Swapping side chains on a minibinder against a helix-turn-helix regulator

The target is a helix-turn-helix transcriptional regulator from Actinomycetes.

Target sequence: MIDGSCQTFVSDCQVRAAAELINHAWDPVVLSALRLGPTRRKELLMRIAGVSDKVLTQALQRLQARGLVVKVSSTDQASGRAGVVYQLSMLGESFANGPLAQLAQWAADNQDELVGPSATS

Starting binder sequence: QTFIEALEGSSSPRARQVTGIFMFHTADEIQRARRRGDEEAVRRLERDMRRLARVDARLEEEERAAQ

All structures and binding effects here are computed, and none is measured.

Trial 1 is H25K, and the binder carrying it is predicted to associate with the target more favorably than the starting design. In the binder's second helix, H25 hydrogen-bonds to the backbone of target A104 and rests on target A108. Lysine gives up that bond, lies across target A107 and A108, and hydrogen-bonds to target Q111. Its shape probably suits the spot, with a carbon stem to cover the alanines and a polar tip for the glutamine. This design becomes the template, the best so far and the one that new swaps are made on.

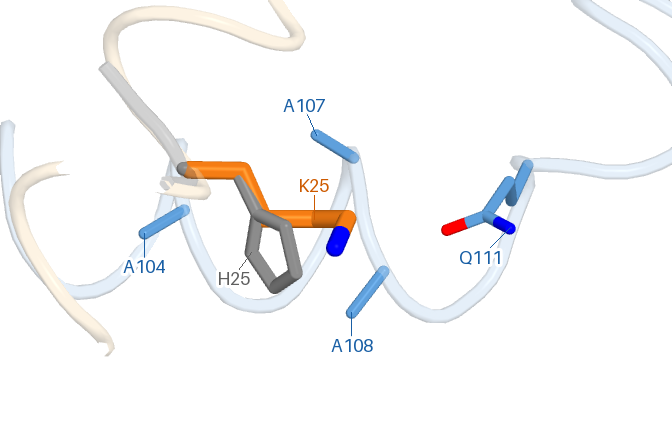
H25K beside target A104, A107, A108 and Q111, with the old side chain gray, the new one orange and target residues blue. In every panel, a dashed line is a polar contact in that particular model; only those that persist from model to model count as bonds in the text.

Trial 2, R14K, is predicted to be affinity-neutral. R14, also in the second helix, hydrogen-bonds to the backbone of target E113 and L114, whereas lysine only brushes target S118 and A119. Binder V18 also loses touch with target L114. These contacts seem dispensable, and the template keeps its arginine.

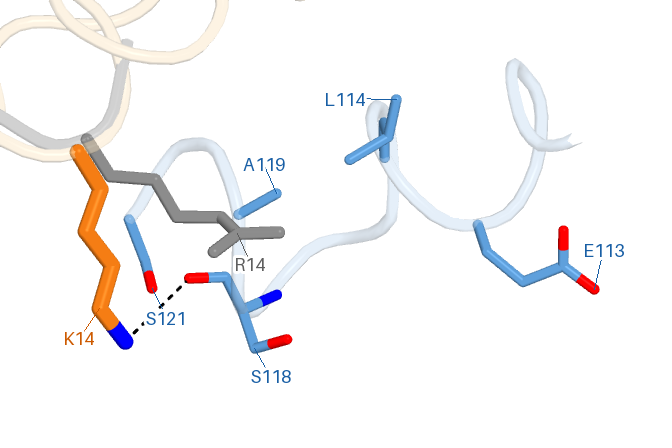
R14K with target E113, L114, S118 and A119.

Trial 3 is M23F, which according to the model greatly decreases binding. M23, in the middle of the second helix, packs against target A25 and W26. Phenylalanine keeps both and adds target V29, while binder L7 picks up target V115. The added contacts don't explain the loss, though a rigid ring may fit poorly where a flexible methionine can adapt. M23 stays.

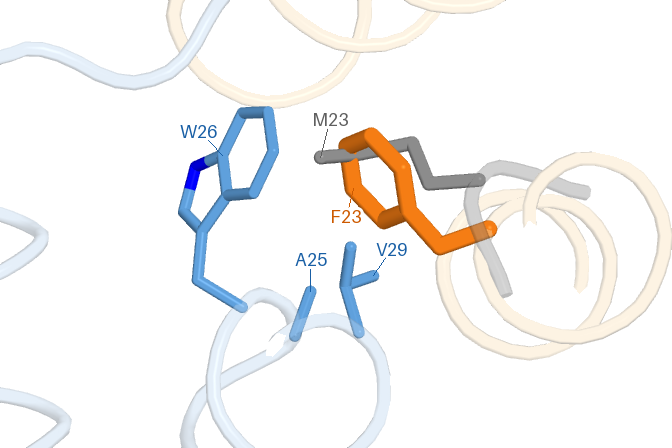
M23F with target A25, W26 and V29.

Trial 4 is Q1V, and if it were made, binding would be expected to stay about the same. The glutamine, in the loop at the binder's N-terminus, has no lasting contact with the target, and valine merely grazes target A119. The position is probably too peripheral to matter, so the template is unchanged.

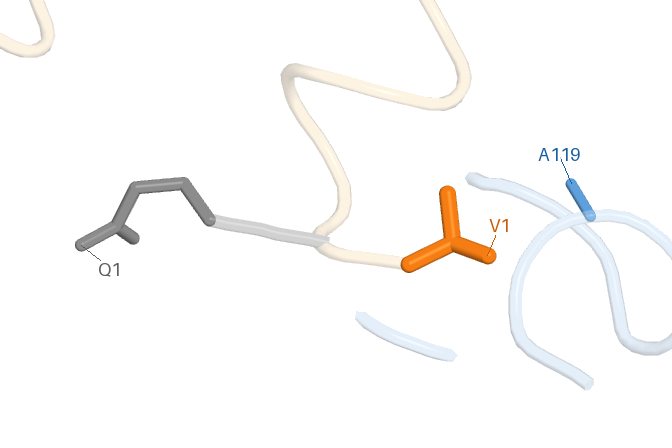
Q1V near target A119, with the old binder laid onto the new pose.

Trial 5, M23N, is predicted to hinder binding severely. Methionine lies against target A25 and W26, but with asparagine the binder can't be placed reliably, so there are no new contacts to read. A short polar amide is plausibly a poor partner for that nonpolar surface. The swap is dropped.

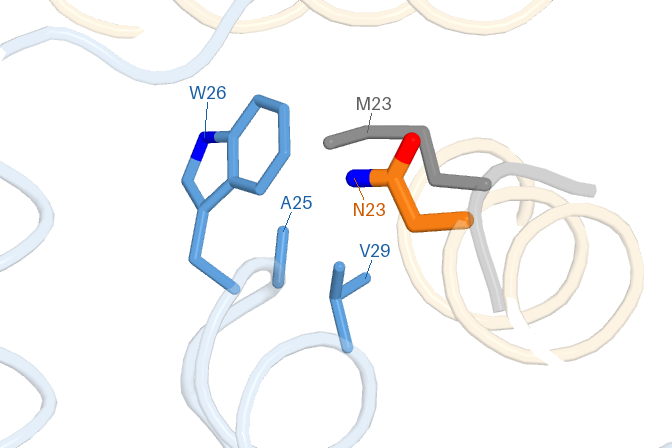
M23N with target A25, W26 and V29.

Trial 6 is K25L, and its modelled association is strongly disfavored relative to the template. Leucine packs on target A104 and A108, losing lysine's contact with target A107 and its hydrogen bond to target Q111. Binder R35 also moves away from target R35, but easing that like-charge pairing brings no rescue. The site seems to want more reach or polarity than leucine offers, and K25 remains.

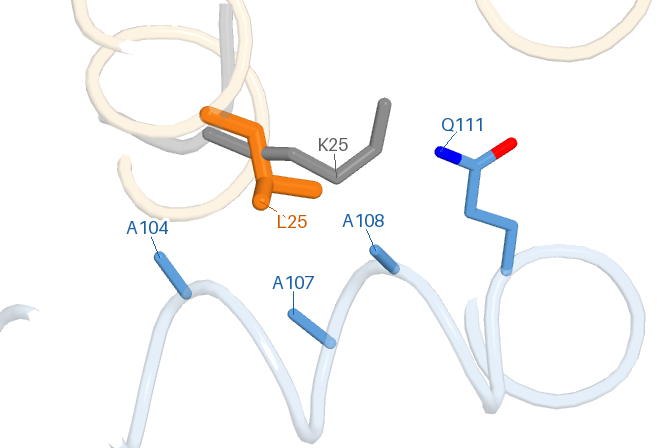
K25L with target A104, A107, A108 and Q111.

In trial 7, the prediction for R34G is affinity-reducing. R34, toward the end of the second helix, hydrogen-bonds to the backbone of target R47, and glycine makes no stable contact. Removing the whole side chain could cost both interface surface and helix stability, since glycine is a poor helix former. The template keeps R34.

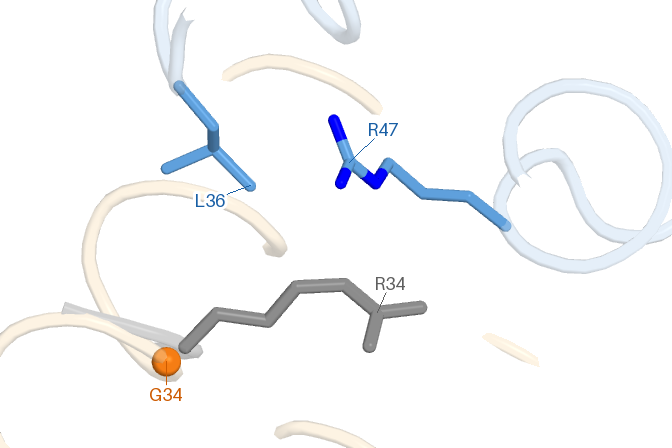
R34G with target L36 and R47.

Trial 8 is F22Y, which the model says sharply decreases binding. F22, in the second helix, packs on target Q111, L114 and V115, while tyrosine retains only Q111. Binder F3 gains contact with target V115, and binder K25 loses target A107. The added hydroxyl probably sits badly against the leucine and valine and displaces the ring. F22 stays.

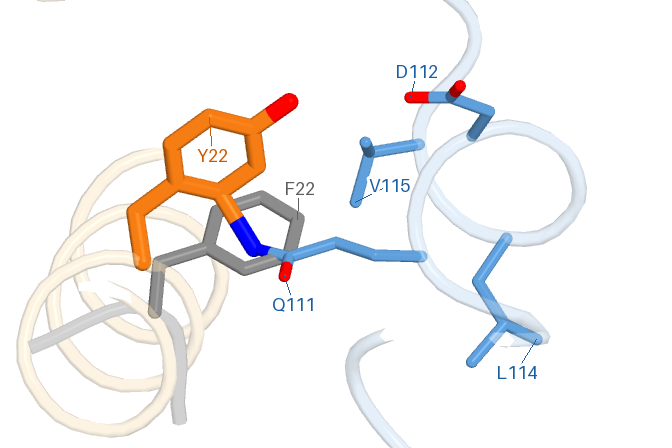
F22Y with target Q111, L114 and V115.

Trial 9 is M23I, and making it would be expected to compromise binding badly. Isoleucine keeps target W26 but loses target A25. The change spreads along the helix: binder F22 leaves target L114, binder Q31 leaves target L36, and the salt bridge from binder D28 to target R35 breaks. New packing by binder F3, I21 and K25 doesn't compensate. With phenylalanine, asparagine and isoleucine all faring poorly, the likely requirement is a long, unbranched, nonpolar chain, so methionine is retained.

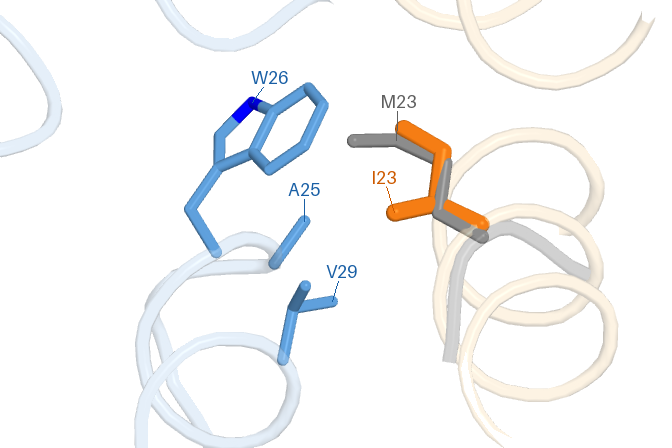
M23I with target A25, W26 and V29.

Trial 10, K25W, is predicted to hinder binding heavily. Tryptophan touches only target A104, giving up lysine's contacts with target A107, A108 and Q111, and binder F22 comes off target L114. As with leucine, a more hydrophobic side chain doesn't pay here, perhaps because neither can stretch along the target helix as lysine does. The swap is discarded.

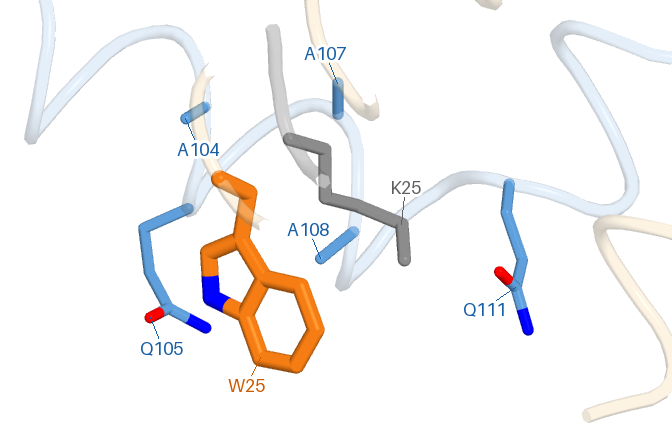
K25W with target A104, A107, A108 and Q111.

Trial 11 is A53L, and the predicted association is far less favorable than the template's. A53, in the binder's third helix, sits against target W26 and G50. The leucine variant yields no trustworthy pose, so its contacts are unknown. An alanine facing a glycine suggests a very close approach with no room for a larger side chain. A53 stays.

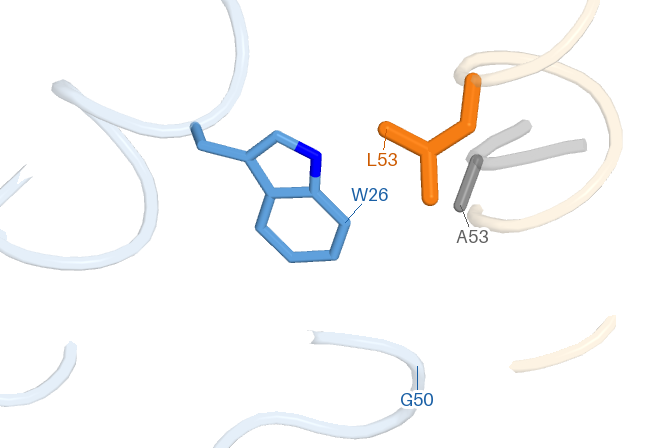
A53L with target W26 and G50.

Trial 12, F3H, comes out of the prediction as affinity-enhancing. In the first helix, F3 only skims target Q111 and V115. Histidine packs on both and hydrogen-bonds to target Q111 and D112. Binder I21 also gains packing on target L114, and binder K25 on target Q111. A smaller, polar ring plausibly suits this partly polar patch better than a phenyl group. The template now carries F3H and H25K.

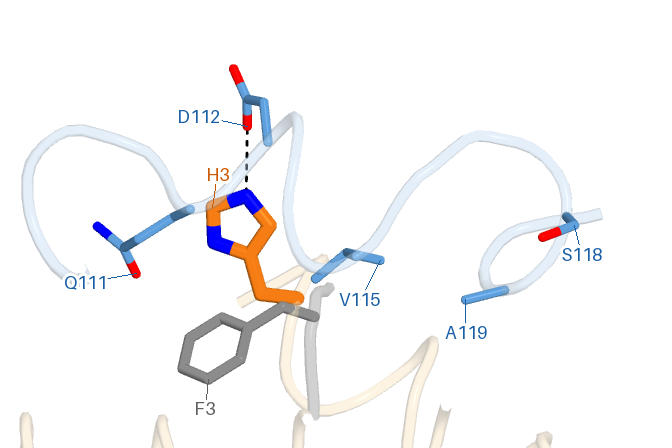
F3H with target Q111, D112 and V115.

Trial 13 is F24Y, and according to the model it decreases binding. F24, in the second helix, sits among target P28, L100, L103 and A104. Tyrosine keeps only P28 and L103, and binder I21 loses target L114. This pocket is nonpolar, so the hydroxyl's extra length and polarity are likely unwelcome. The template is unchanged.

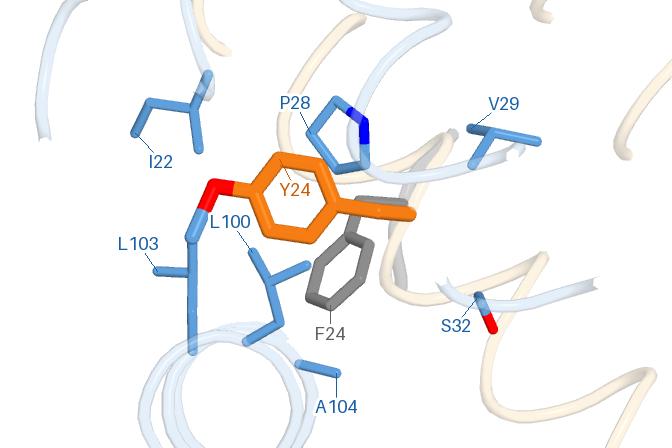
F24Y with target P28, L100, L103 and A104.

Trial 14 is H3P, which would be expected to leave binding essentially untouched. Proline barely reaches target D112 and V115 and makes neither of histidine's hydrogen bonds. Binder K25 loses its bond and packing with target Q111, and binder I21 loses target L114. The contacts don't explain the tie, which cautions against crediting histidine's gain to hydrogen bonds alone. H3 stays in the template.

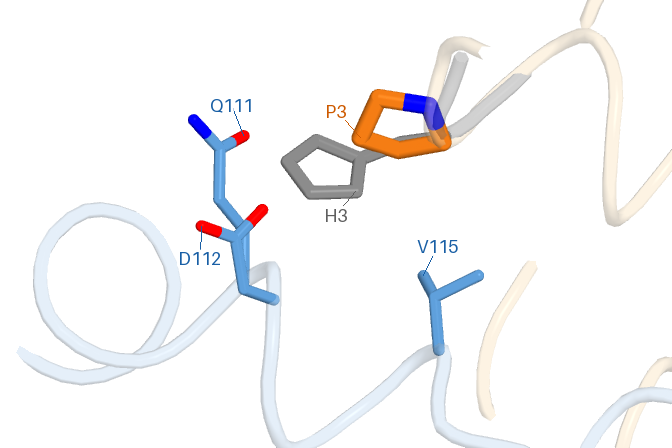
H3P with target Q111, D112 and V115.

Trial 15, A27T, is predicted to hinder binding greatly. A27, in the second helix, packs on target V29 and has a backbone hydrogen bond with target S32. Threonine keeps V29 and adds target A33, but that bond goes. Binder F24 and M49 gain target V29 and W26 respectively, while binder I21, Q31 and R34 each lose a contact. Such widespread shuffling suggests that even a small branched side chain pushes the helix out of its seat. Alanine is kept.

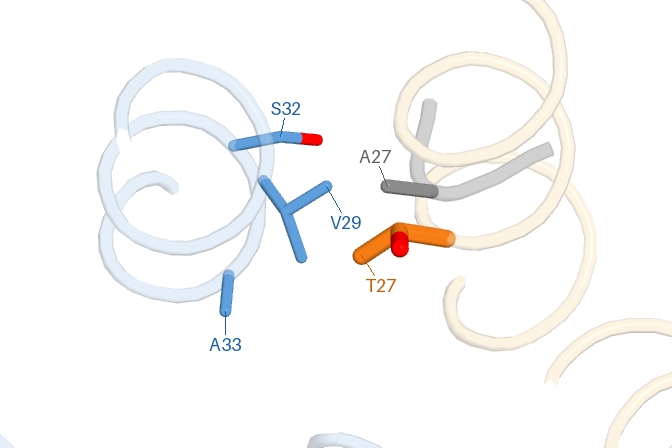
A27T with target V29, S32 and A33.

Trial 16 is R34L, and the modelled association is on par with the template's. In this comparison arginine packs on target L36, and leucine does the same. Set beside the glycine result, this suggests that the position needs a helix-friendly side chain with some bulk, and that the charge is optional. R34 remains.

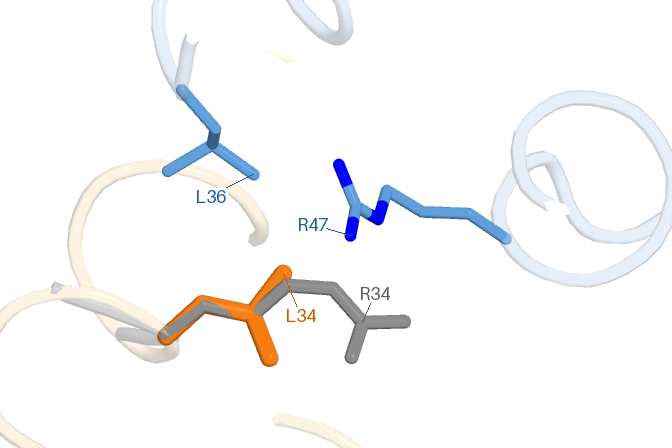
R34L with target L36 and R47.

For trial 17, F22L, the prediction is affinity-neutral. Leucine holds target Q111 and V115 but lets go of L114, and binder H3 gains packing on target D112. An aromatic ring appears unnecessary, and tyrosine's trouble more likely comes from its hydroxyl than from losing target L114. The template keeps F22.

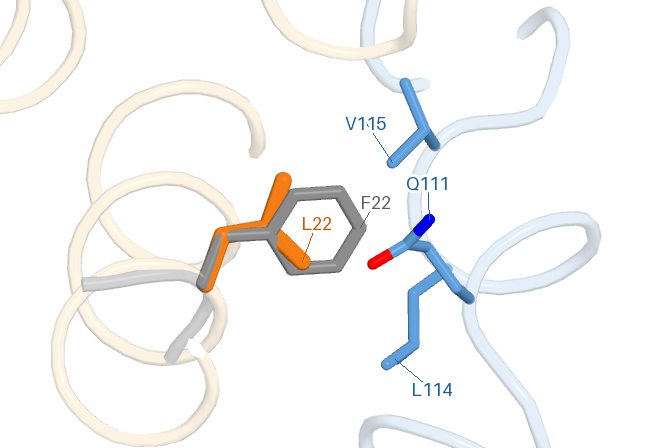
F22L with target Q111, L114 and V115.

Trial 18 is H3L, which in the model decreases binding. Leucine still packs on target Q111 and V115 but can't hydrogen-bond to Q111 or D112. Packing is also lost between binder I21 and target L114, binder K25 and target Q111, and binder R35 and target L36. Since proline is tolerated without those bonds, the shared drawback of leucine and phenylalanine may be greasy bulk beside polar residues. H3 stays.

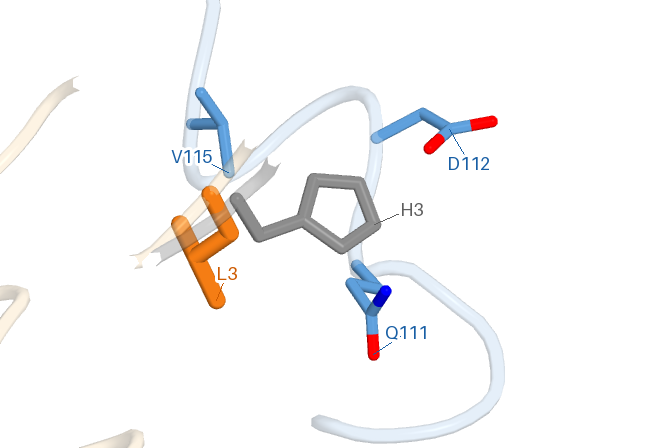
H3L with target Q111, D112 and V115.

Trial 19 is F24I, and if it were made, binding would be expected to improve. Isoleucine packs on target P28 and L103, giving up phenylalanine's contacts with target L100 and A104. Binder I21 loses target L114, and binder K25 loses its hydrogen bond to target Q111. Tyrosine touches the same two target residues with the opposite result, so the contacts don't explain the gain. A compact nonpolar side chain may simply fit the pocket more comfortably. The swap is carried forward.

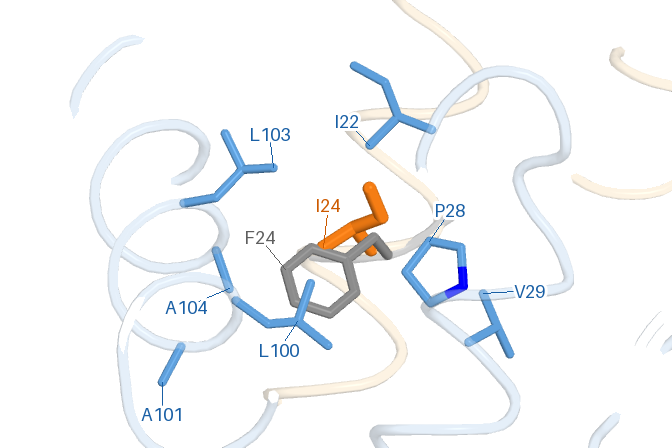
F24I with target P28, L100, L103 and A104.

The best design overall combines F3H, F24I and H25K, and is predicted to bind far better than the start, with a confidently modelled interface.

Final binder sequence: QTHIEALEGSSSPRARQVTGIFMIKTADEIQRARRRGDEEAVRRLERDMRRLARVDARLEEEERAAQ

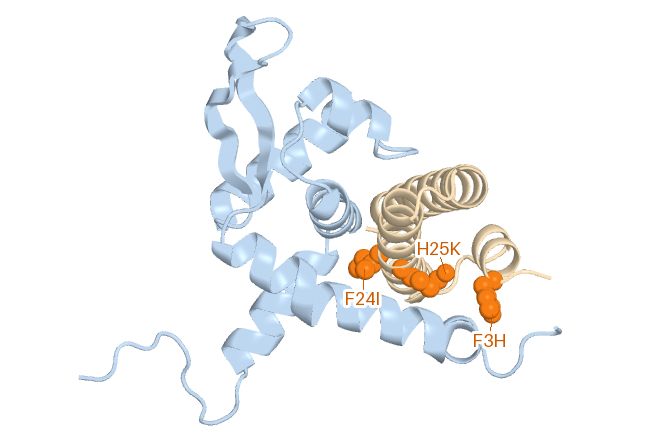
The final complex, with the target pale blue, the binder pale orange and the side chains that differ from the start as orange spheres.

The predictions favor a binder whose second helix carries the interface with closely fitted side chains. They prefer methionine at binder position 23 against target A25 and W26, isoleucine at 24 against target P28 and L103, and phenylalanine or leucine at 22 against target Q111 and V115. At 25 they favor lysine lying along target A107, A108 and Q111, though its hydrogen bond seems dispensable. Alanine is preferred at 27, against target V29, and at 53, against target W26 and G50. The salt bridge from binder D28 to target R35 is present in both the starting and final designs, but no swap tests it directly.

The edges are more forgiving in these predictions. Binder position 3 does best with histidine or proline, position 34 accepts arginine or leucine, and the swaps at 1 and 14 make little difference. The changes to avoid are added bulk at 27 or 53, tyrosine at 22 or 24, a ring, branch or short polar group at 23, large hydrophobic side chains at 3 or 25, and glycine at 34.